Researcher: The target is the CRISPR type III-B/RAMP module-associated protein Cmr5, from the TACK group.

Target sequence: MKSEIILDDRKIGKIAFELLSKVKRGVEGRRELNKGIRARCRGMYSFFYYSGSLPTLAFIYSKAGEDLIKTTLTRMKEEEFIPPIVKDEDLSYAIYGSLICCFLNEIGVNTDGSLKSIIDVFGEPKDEGTYILDYQILRFAKWIRKFGESLFTGG

Starting binder: NEDDEEDDDELIEAAIRILERAVEETGSPFAKILLDIAKEGKENGLSAAEIEELVLKAWEEAHEEQQ

Modeller: Every structure and outcome here comes from computation, with no affinity measured.

Researcher: The first candidate is E25D/L34F. The binder's E25, in helix 1, hydrogen-bonds to and rests against target Y131, while L34, in helix 2, touches target E128. Which way does affinity move?

Modeller: Upward, by prediction, so this becomes the template. D25 keeps the Y131 contacts with a shorter side chain, and F34 still meets E128, though binder F30 loses touch with it. These contacts don't explain the gain, and neither swap can be credited alone.

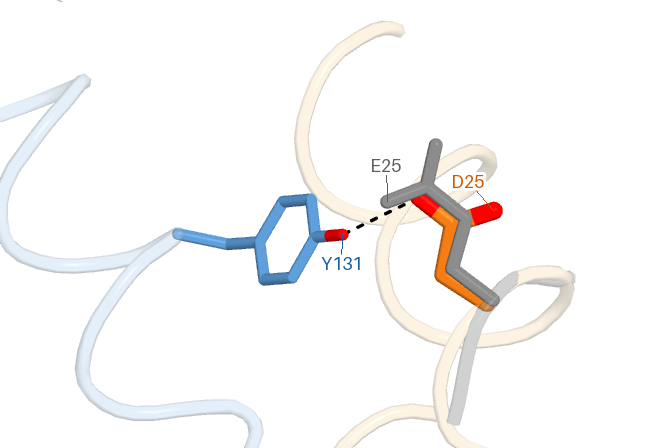
E25D beside target Y131, with the old side chain gray, the new one orange and the target's residues blue. Only one of the repeated predictions is pictured each time, with dashes for its possible hydrogen bonds; only those that persist from model to model count as bonds in the text.

Researcher: The binder's A22, in helix 1, lies against target Y131. What's the binding outcome of A22N?

Modeller: A large predicted reduction. No reliable bound arrangement emerges, so I can only infer that a bigger, polar side chain fits poorly so close to the ring.

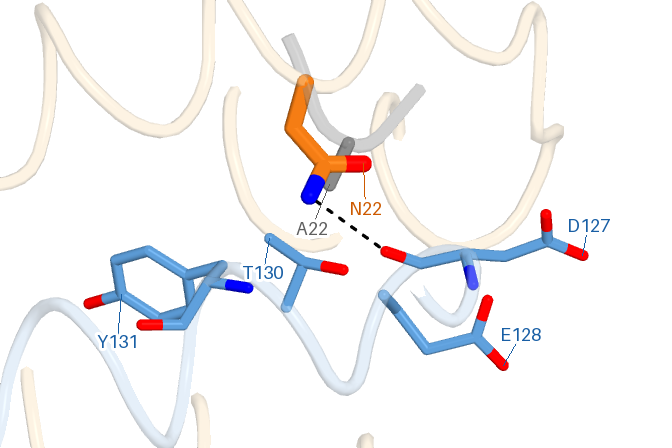
A22N with target D127, E128, T130 and Y131.

Researcher: V55, in binder helix 3, only grazes target I6 and I132. Does V55Q gain or lose affinity against the template?

Modeller: It is predicted to lose a great deal, and the binder has no dependable placement. Glutamine may bring an amide into a greasy spot where it finds no hydrogen-bond partner.

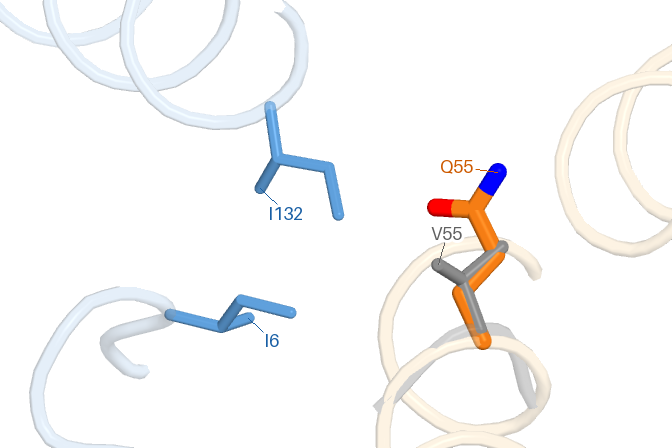
V55Q near target I6 and I132.

Researcher: A15, in binder helix 1, touches target Y135. Should A15L count as a gain-of-binding variant?

Modeller: Yes, it gains in the prediction and is carried forward. L15 has the same partner, and its larger hydrocarbon side chain probably covers the tyrosine more fully.

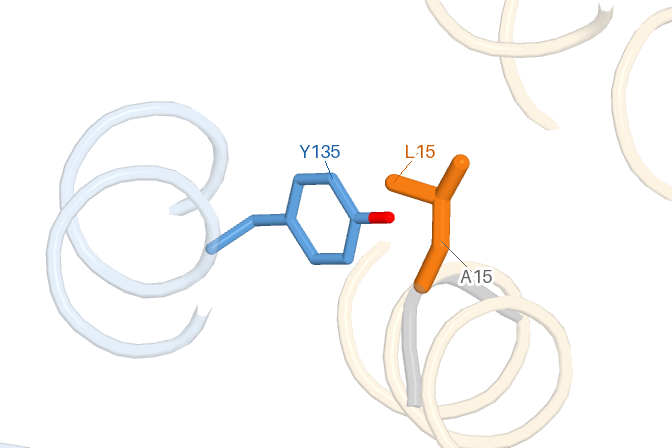
A15L beside target Y135.

Researcher: Back to binder A22, against target Y131. In which direction does A22G shift affinity?

Modeller: Neither; predicted affinity is about unchanged, and the template stays. Glycine hardly reaches Y131. Elsewhere, binder F30 and F34 pick up target E128 and I132 respectively, while binder D7 loses its salt bridge to target R145. The alanine's methyl group seems dispensable.

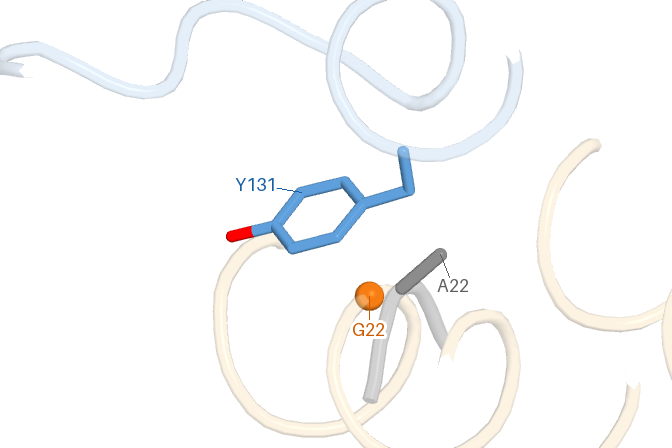
A22G beside target Y131.

Researcher: Binder R21 and A22 both lean on target Y131 from helix 1. What comes of R21E/A22D?

Modeller: A steep fall in predicted binding, without a trustworthy pose. Aspartate may crowd the ring as asparagine seemed to, and the added negative charge may be unwelcome near target D127 and E128. The effects of the two swaps can't be separated.

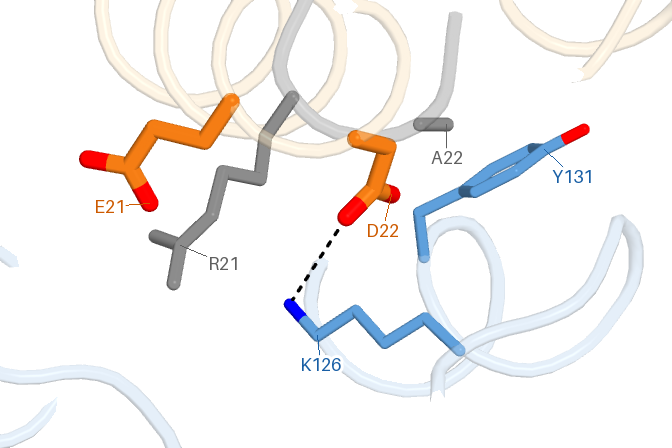
R21E/A22D with target K126 and Y131.

Researcher: L56, in binder helix 3, contacts target I6. Does L56N gain or lose affinity?

Modeller: It gains predicted affinity and becomes the template. N56 keeps I6, reaches target E4, and hydrogen-bonds to the backbone of target I5 and I6. A loop can leave backbone groups free to pair with an amide, which leucine's side chain cannot do, and that is the likely benefit. Binder L19 and F34 also meet target I132.

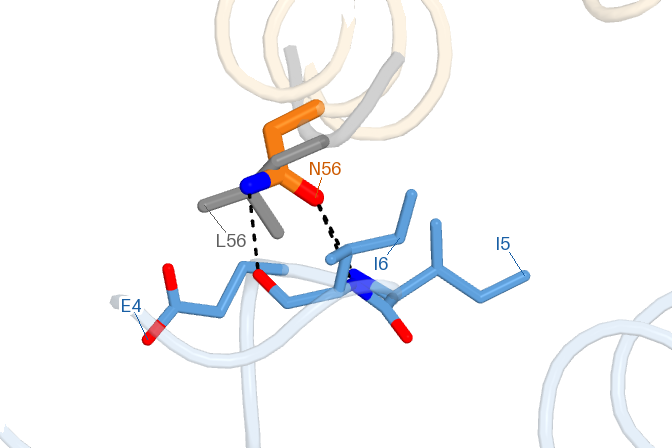
L56N with target E4, I5 and I6.

Researcher: R17, in binder helix 1, hydrogen-bonds to the backbone of target Y49, and A31, in helix 2, just brushes target E128. Is R17A/A31R a gain-of-binding variant?

Modeller: No, the predicted loss is large, and the complex can't be modelled with confidence. Alanine cannot supply the side-chain hydrogen bond, and arginine may be too bulky at 31 despite the acidic neighbor. Either or both could be responsible.

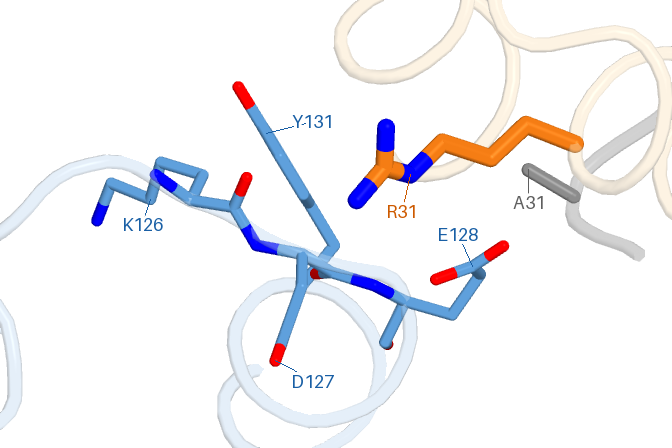
A31R with target K126, D127, E128 and Y131.

Researcher: In the template, binder A22 touches target Y131 and binder V55 now rests on target I6. Which way does A22S/V55N move affinity?

Modeller: Sharply downward, by prediction. S22 still meets Y131, but N55 scarcely reaches I6, and binder W59 loses target E4. As with glutamine, a polar residue at 55 may be the trouble, though the serine could contribute.

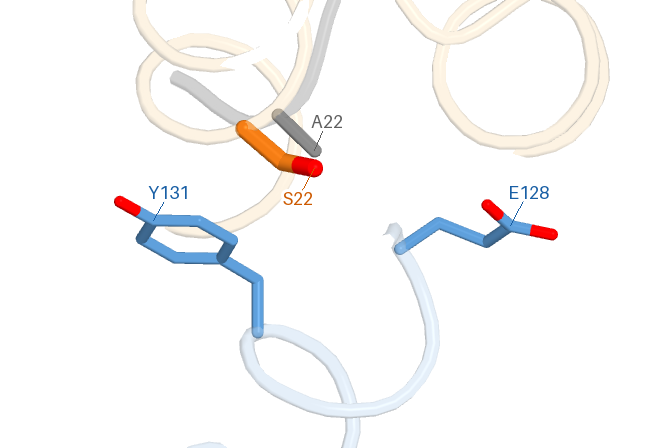
A22S with target E128 and Y131.

Researcher: Binder D7, in helix 1, lies against target K142 and forms salt bridges with it and R145. Binder F34 touches target E128 and I132. What's the outcome of D7E/F34I?

Modeller: A predicted improvement, and both swaps go into the template. E7 pairs with target K146 instead, I34 only skims I132, and binder L19 loses I132. Glutamate's longer reach may suit that basic patch, but the contacts thin out overall and don't account for the gain.

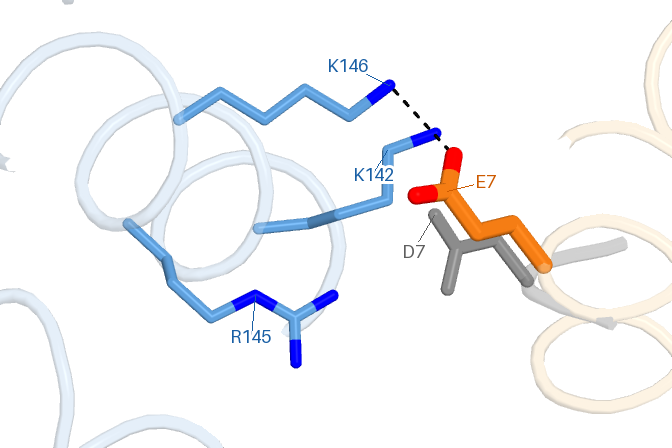
D7E with target K142, R145 and K146.

Researcher: L11, in binder helix 1, sits against target Y135, L138 and K142, and F30, in helix 2, against target E128. Does L11M/F30L gain or lose?

Modeller: It gains in the prediction and becomes the template. M11 keeps those neighbors and adds target R139, while L30 holds on to E128. Binder E10 picks up target Y45, and binder W59 picks up target G129 and I132. Flexible methionine may settle better among the long side chains, though its share of the gain is unknown.

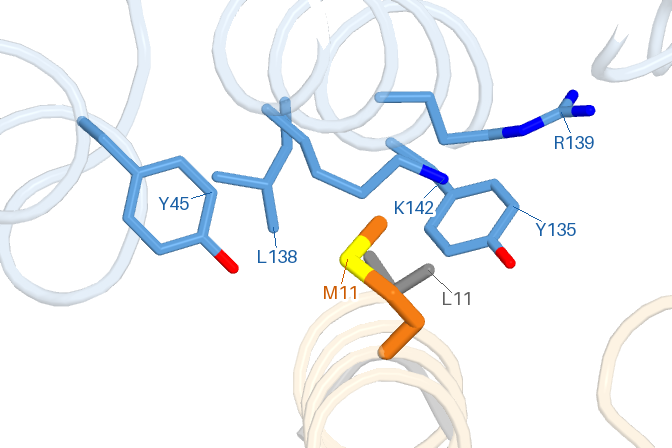
L11M with target Y45, Y135, L138, R139 and K142.

Researcher: Binder A22 still touches target Y131. On this template, is A22G a gain-of-binding variant?

Modeller: No, predicted binding is neutral again, so alanine stays. Glycine gives up most of the Y131 contact at no evident cost, which suggests that leaving room matters more here than touching the ring.

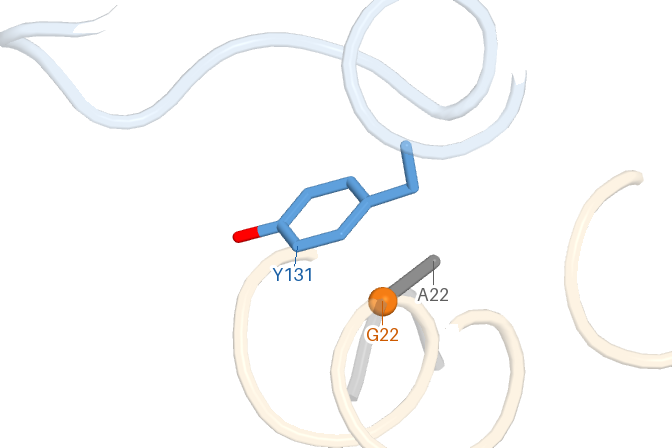
A22G next to target Y131.

Researcher: E52, in binder helix 3, touches target I6 and Y135, hydrogen-bonds to Y135 and makes a salt bridge with target R139. Where does E52K send affinity?

Modeller: Downward; it is expected to drop. K52 keeps I6 and finds a salt bridge with target D8, but gives up Y135 and R139. The new pairing apparently cannot replace a carboxylate that serves both the tyrosine and the arginine.

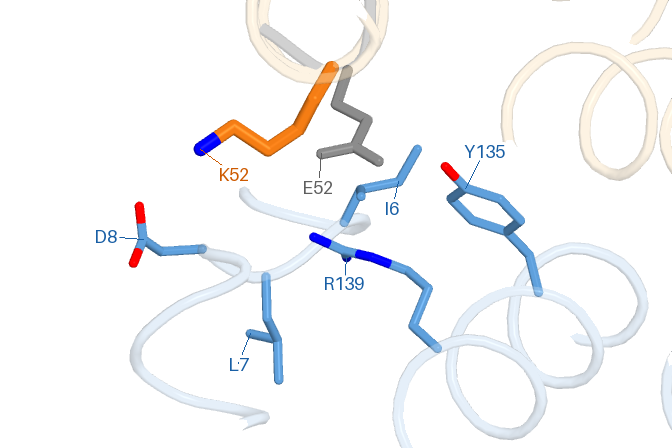
E52K with target I6, L7, D8, Y135 and R139.

Researcher: Binder W59, in helix 3, spans target I5, E128, G129 and I132, and binder A22 adjoins target Y131. What does A22L/W59M do to binding?

Modeller: The prediction is a reduction. M59 retains only I132. L22 touches E128 as well as Y131, while binder T26 loses target D127. Methionine probably cannot cover what the broad tryptophan ring did, but leucine may also be crowding its site.

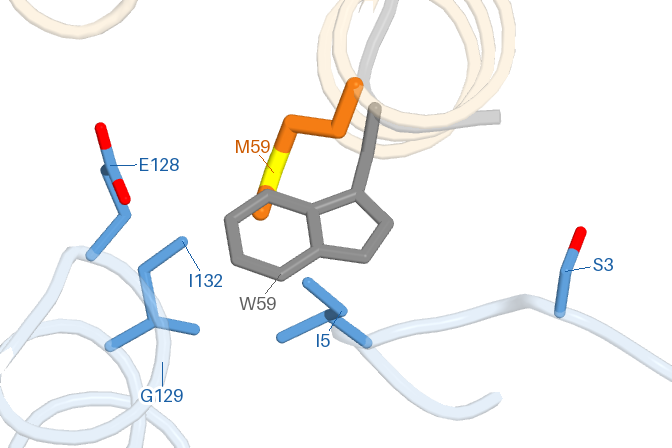
W59M with target S3, I5, E128, G129 and I132.

Researcher: D9, in binder helix 1, has no lasting target contact, and binder V55 rests on target I6. Does D9R/V55I gain or lose affinity?

Modeller: It gains predicted affinity, and both swaps are kept. I55 stays on I6, R9 has no stable partner on the target, and binder W59 loses target G129. Isoleucine may fill the nonpolar spot better, or arginine may ease repulsion within the binder's very acidic opening stretch. The contacts don't decide between these.

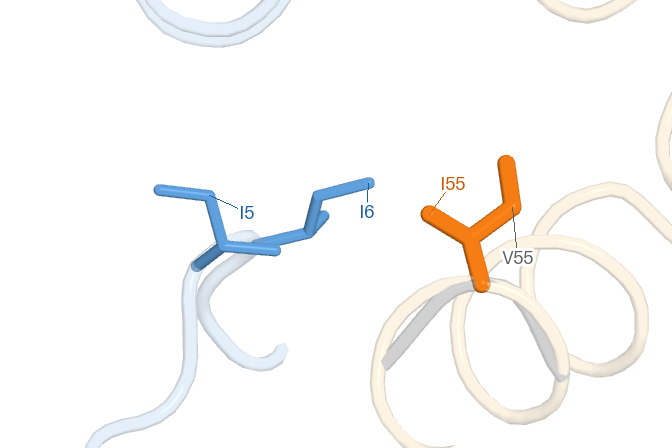
V55I beside target I5 and I6.

Researcher: I18, in binder helix 1, contacts target Y131, D134 and Y135, and binder A22 shares Y131. Is I18V/A22R a gain-of-binding variant?

Modeller: No, it is predicted to lose heavily, and the binder shifts position. R22 touches Y131, but V18 no longer does. Binder R21 loses that ring and D25 its hydrogen bond to it, while A31 moves against it. Binder M11 also leaves target K142. Less bulk at 18 and much more at 22 plausibly upset the fit around the tyrosine.

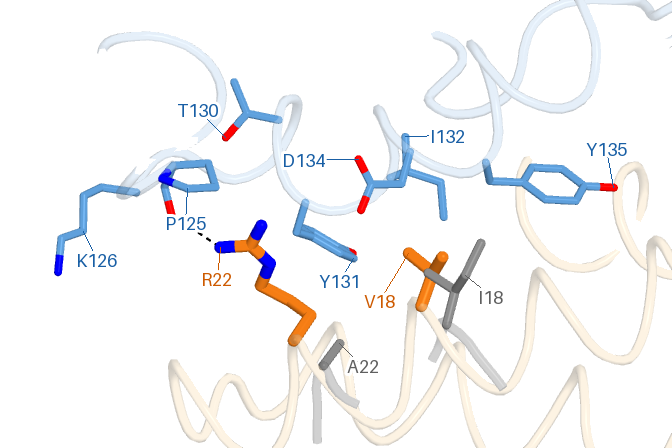
I18V/A22R with nearby target residues, including Y131, D134 and Y135.

Researcher: Binder A31 is in faint contact with target E128, and binder E64, in the tail after helix 3, touches target K2. Which way does A31S/E64P move affinity?

Modeller: Neither way, by prediction, so the template stands. S31 remains marginal to E128. P64 has no persistent contact and binder E60 also loses K2, while binder W59 regains target G129. The K2 contacts seem to matter little.

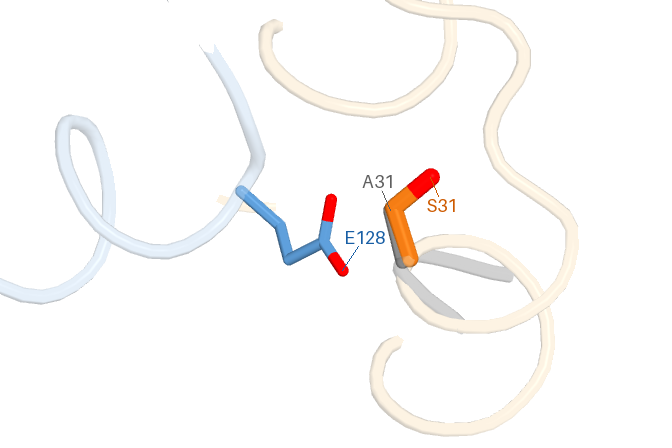
A31S near target E128.

Researcher: Binder I34 only skims target I132. What's the binding outcome of I34Y?

Modeller: No meaningful predicted shift, so isoleucine stays. Y34 reaches target E128. Binder W59 trades target E128 and I132 for K2 and E4, and binder E60 loses K2. The ring seems to rearrange contacts without a net benefit.

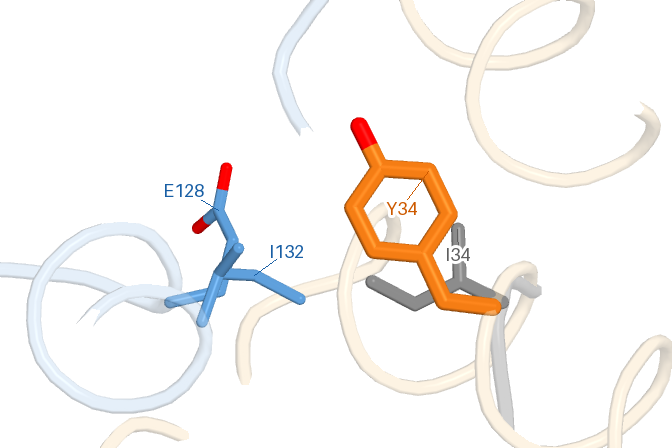
I34Y with target E128 and I132.

Researcher: Which design is best overall?

Modeller: The template from the D9R/V55I candidate. It carries D7E/D9R/L11M/A15L/E25D/F30L/L34I/V55I/L56N relative to the start and is predicted to bind far better, with a confidently modelled interface.

Final binder: NEDDEEEDREMIEALIRILERAVEDTGSPLAKIILDIAKEGKENGLSAAEIEELINKAWEEAHEEQQ

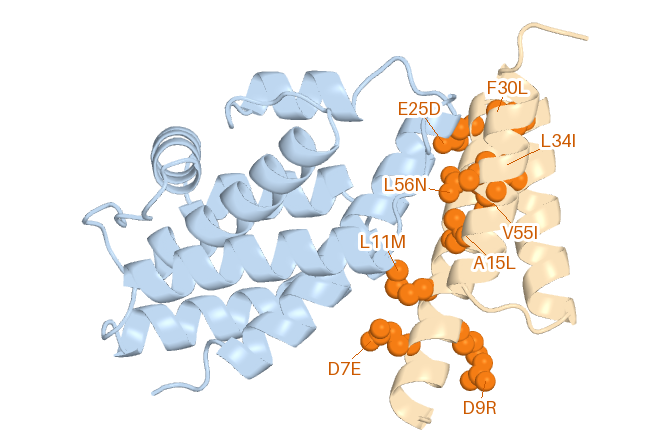
The whole final complex, with the target pale blue, the binder pale orange and the side chains that differ from the start as orange spheres.

Researcher: What does this target want from a binder?

Modeller: The predictions favor nonpolar side chains from binder helix 1 along the target helix bearing Y131 and Y135: methionine at 11, leucine at 15 and isoleucine at 18. Of these, only leucine's benefit is shown alone. Position 22 does best as alanine or glycine, with R21 and D25 also meeting Y131. An acid at 7 faces target K142 and K146, while E10 and R17 hold the region around target Y45 and Y49.

In binder helix 3, they favor glutamate at 52 for target Y135 and R139, a branched hydrocarbon at 55 against target I6, and asparagine at 56 for the target's loop backbone. Tryptophan at 59 links that loop to target E128 and I132. Binder positions 34 and 64 look more forgiving.

They argue against a positive charge at 52, polar amides at 55 and anything larger than alanine at 22, although most of those larger residues come with a second swap. Losing binder R17, I18, R21 or W59, or adding bulk at 31, also looks risky, on the evidence of paired swaps alone.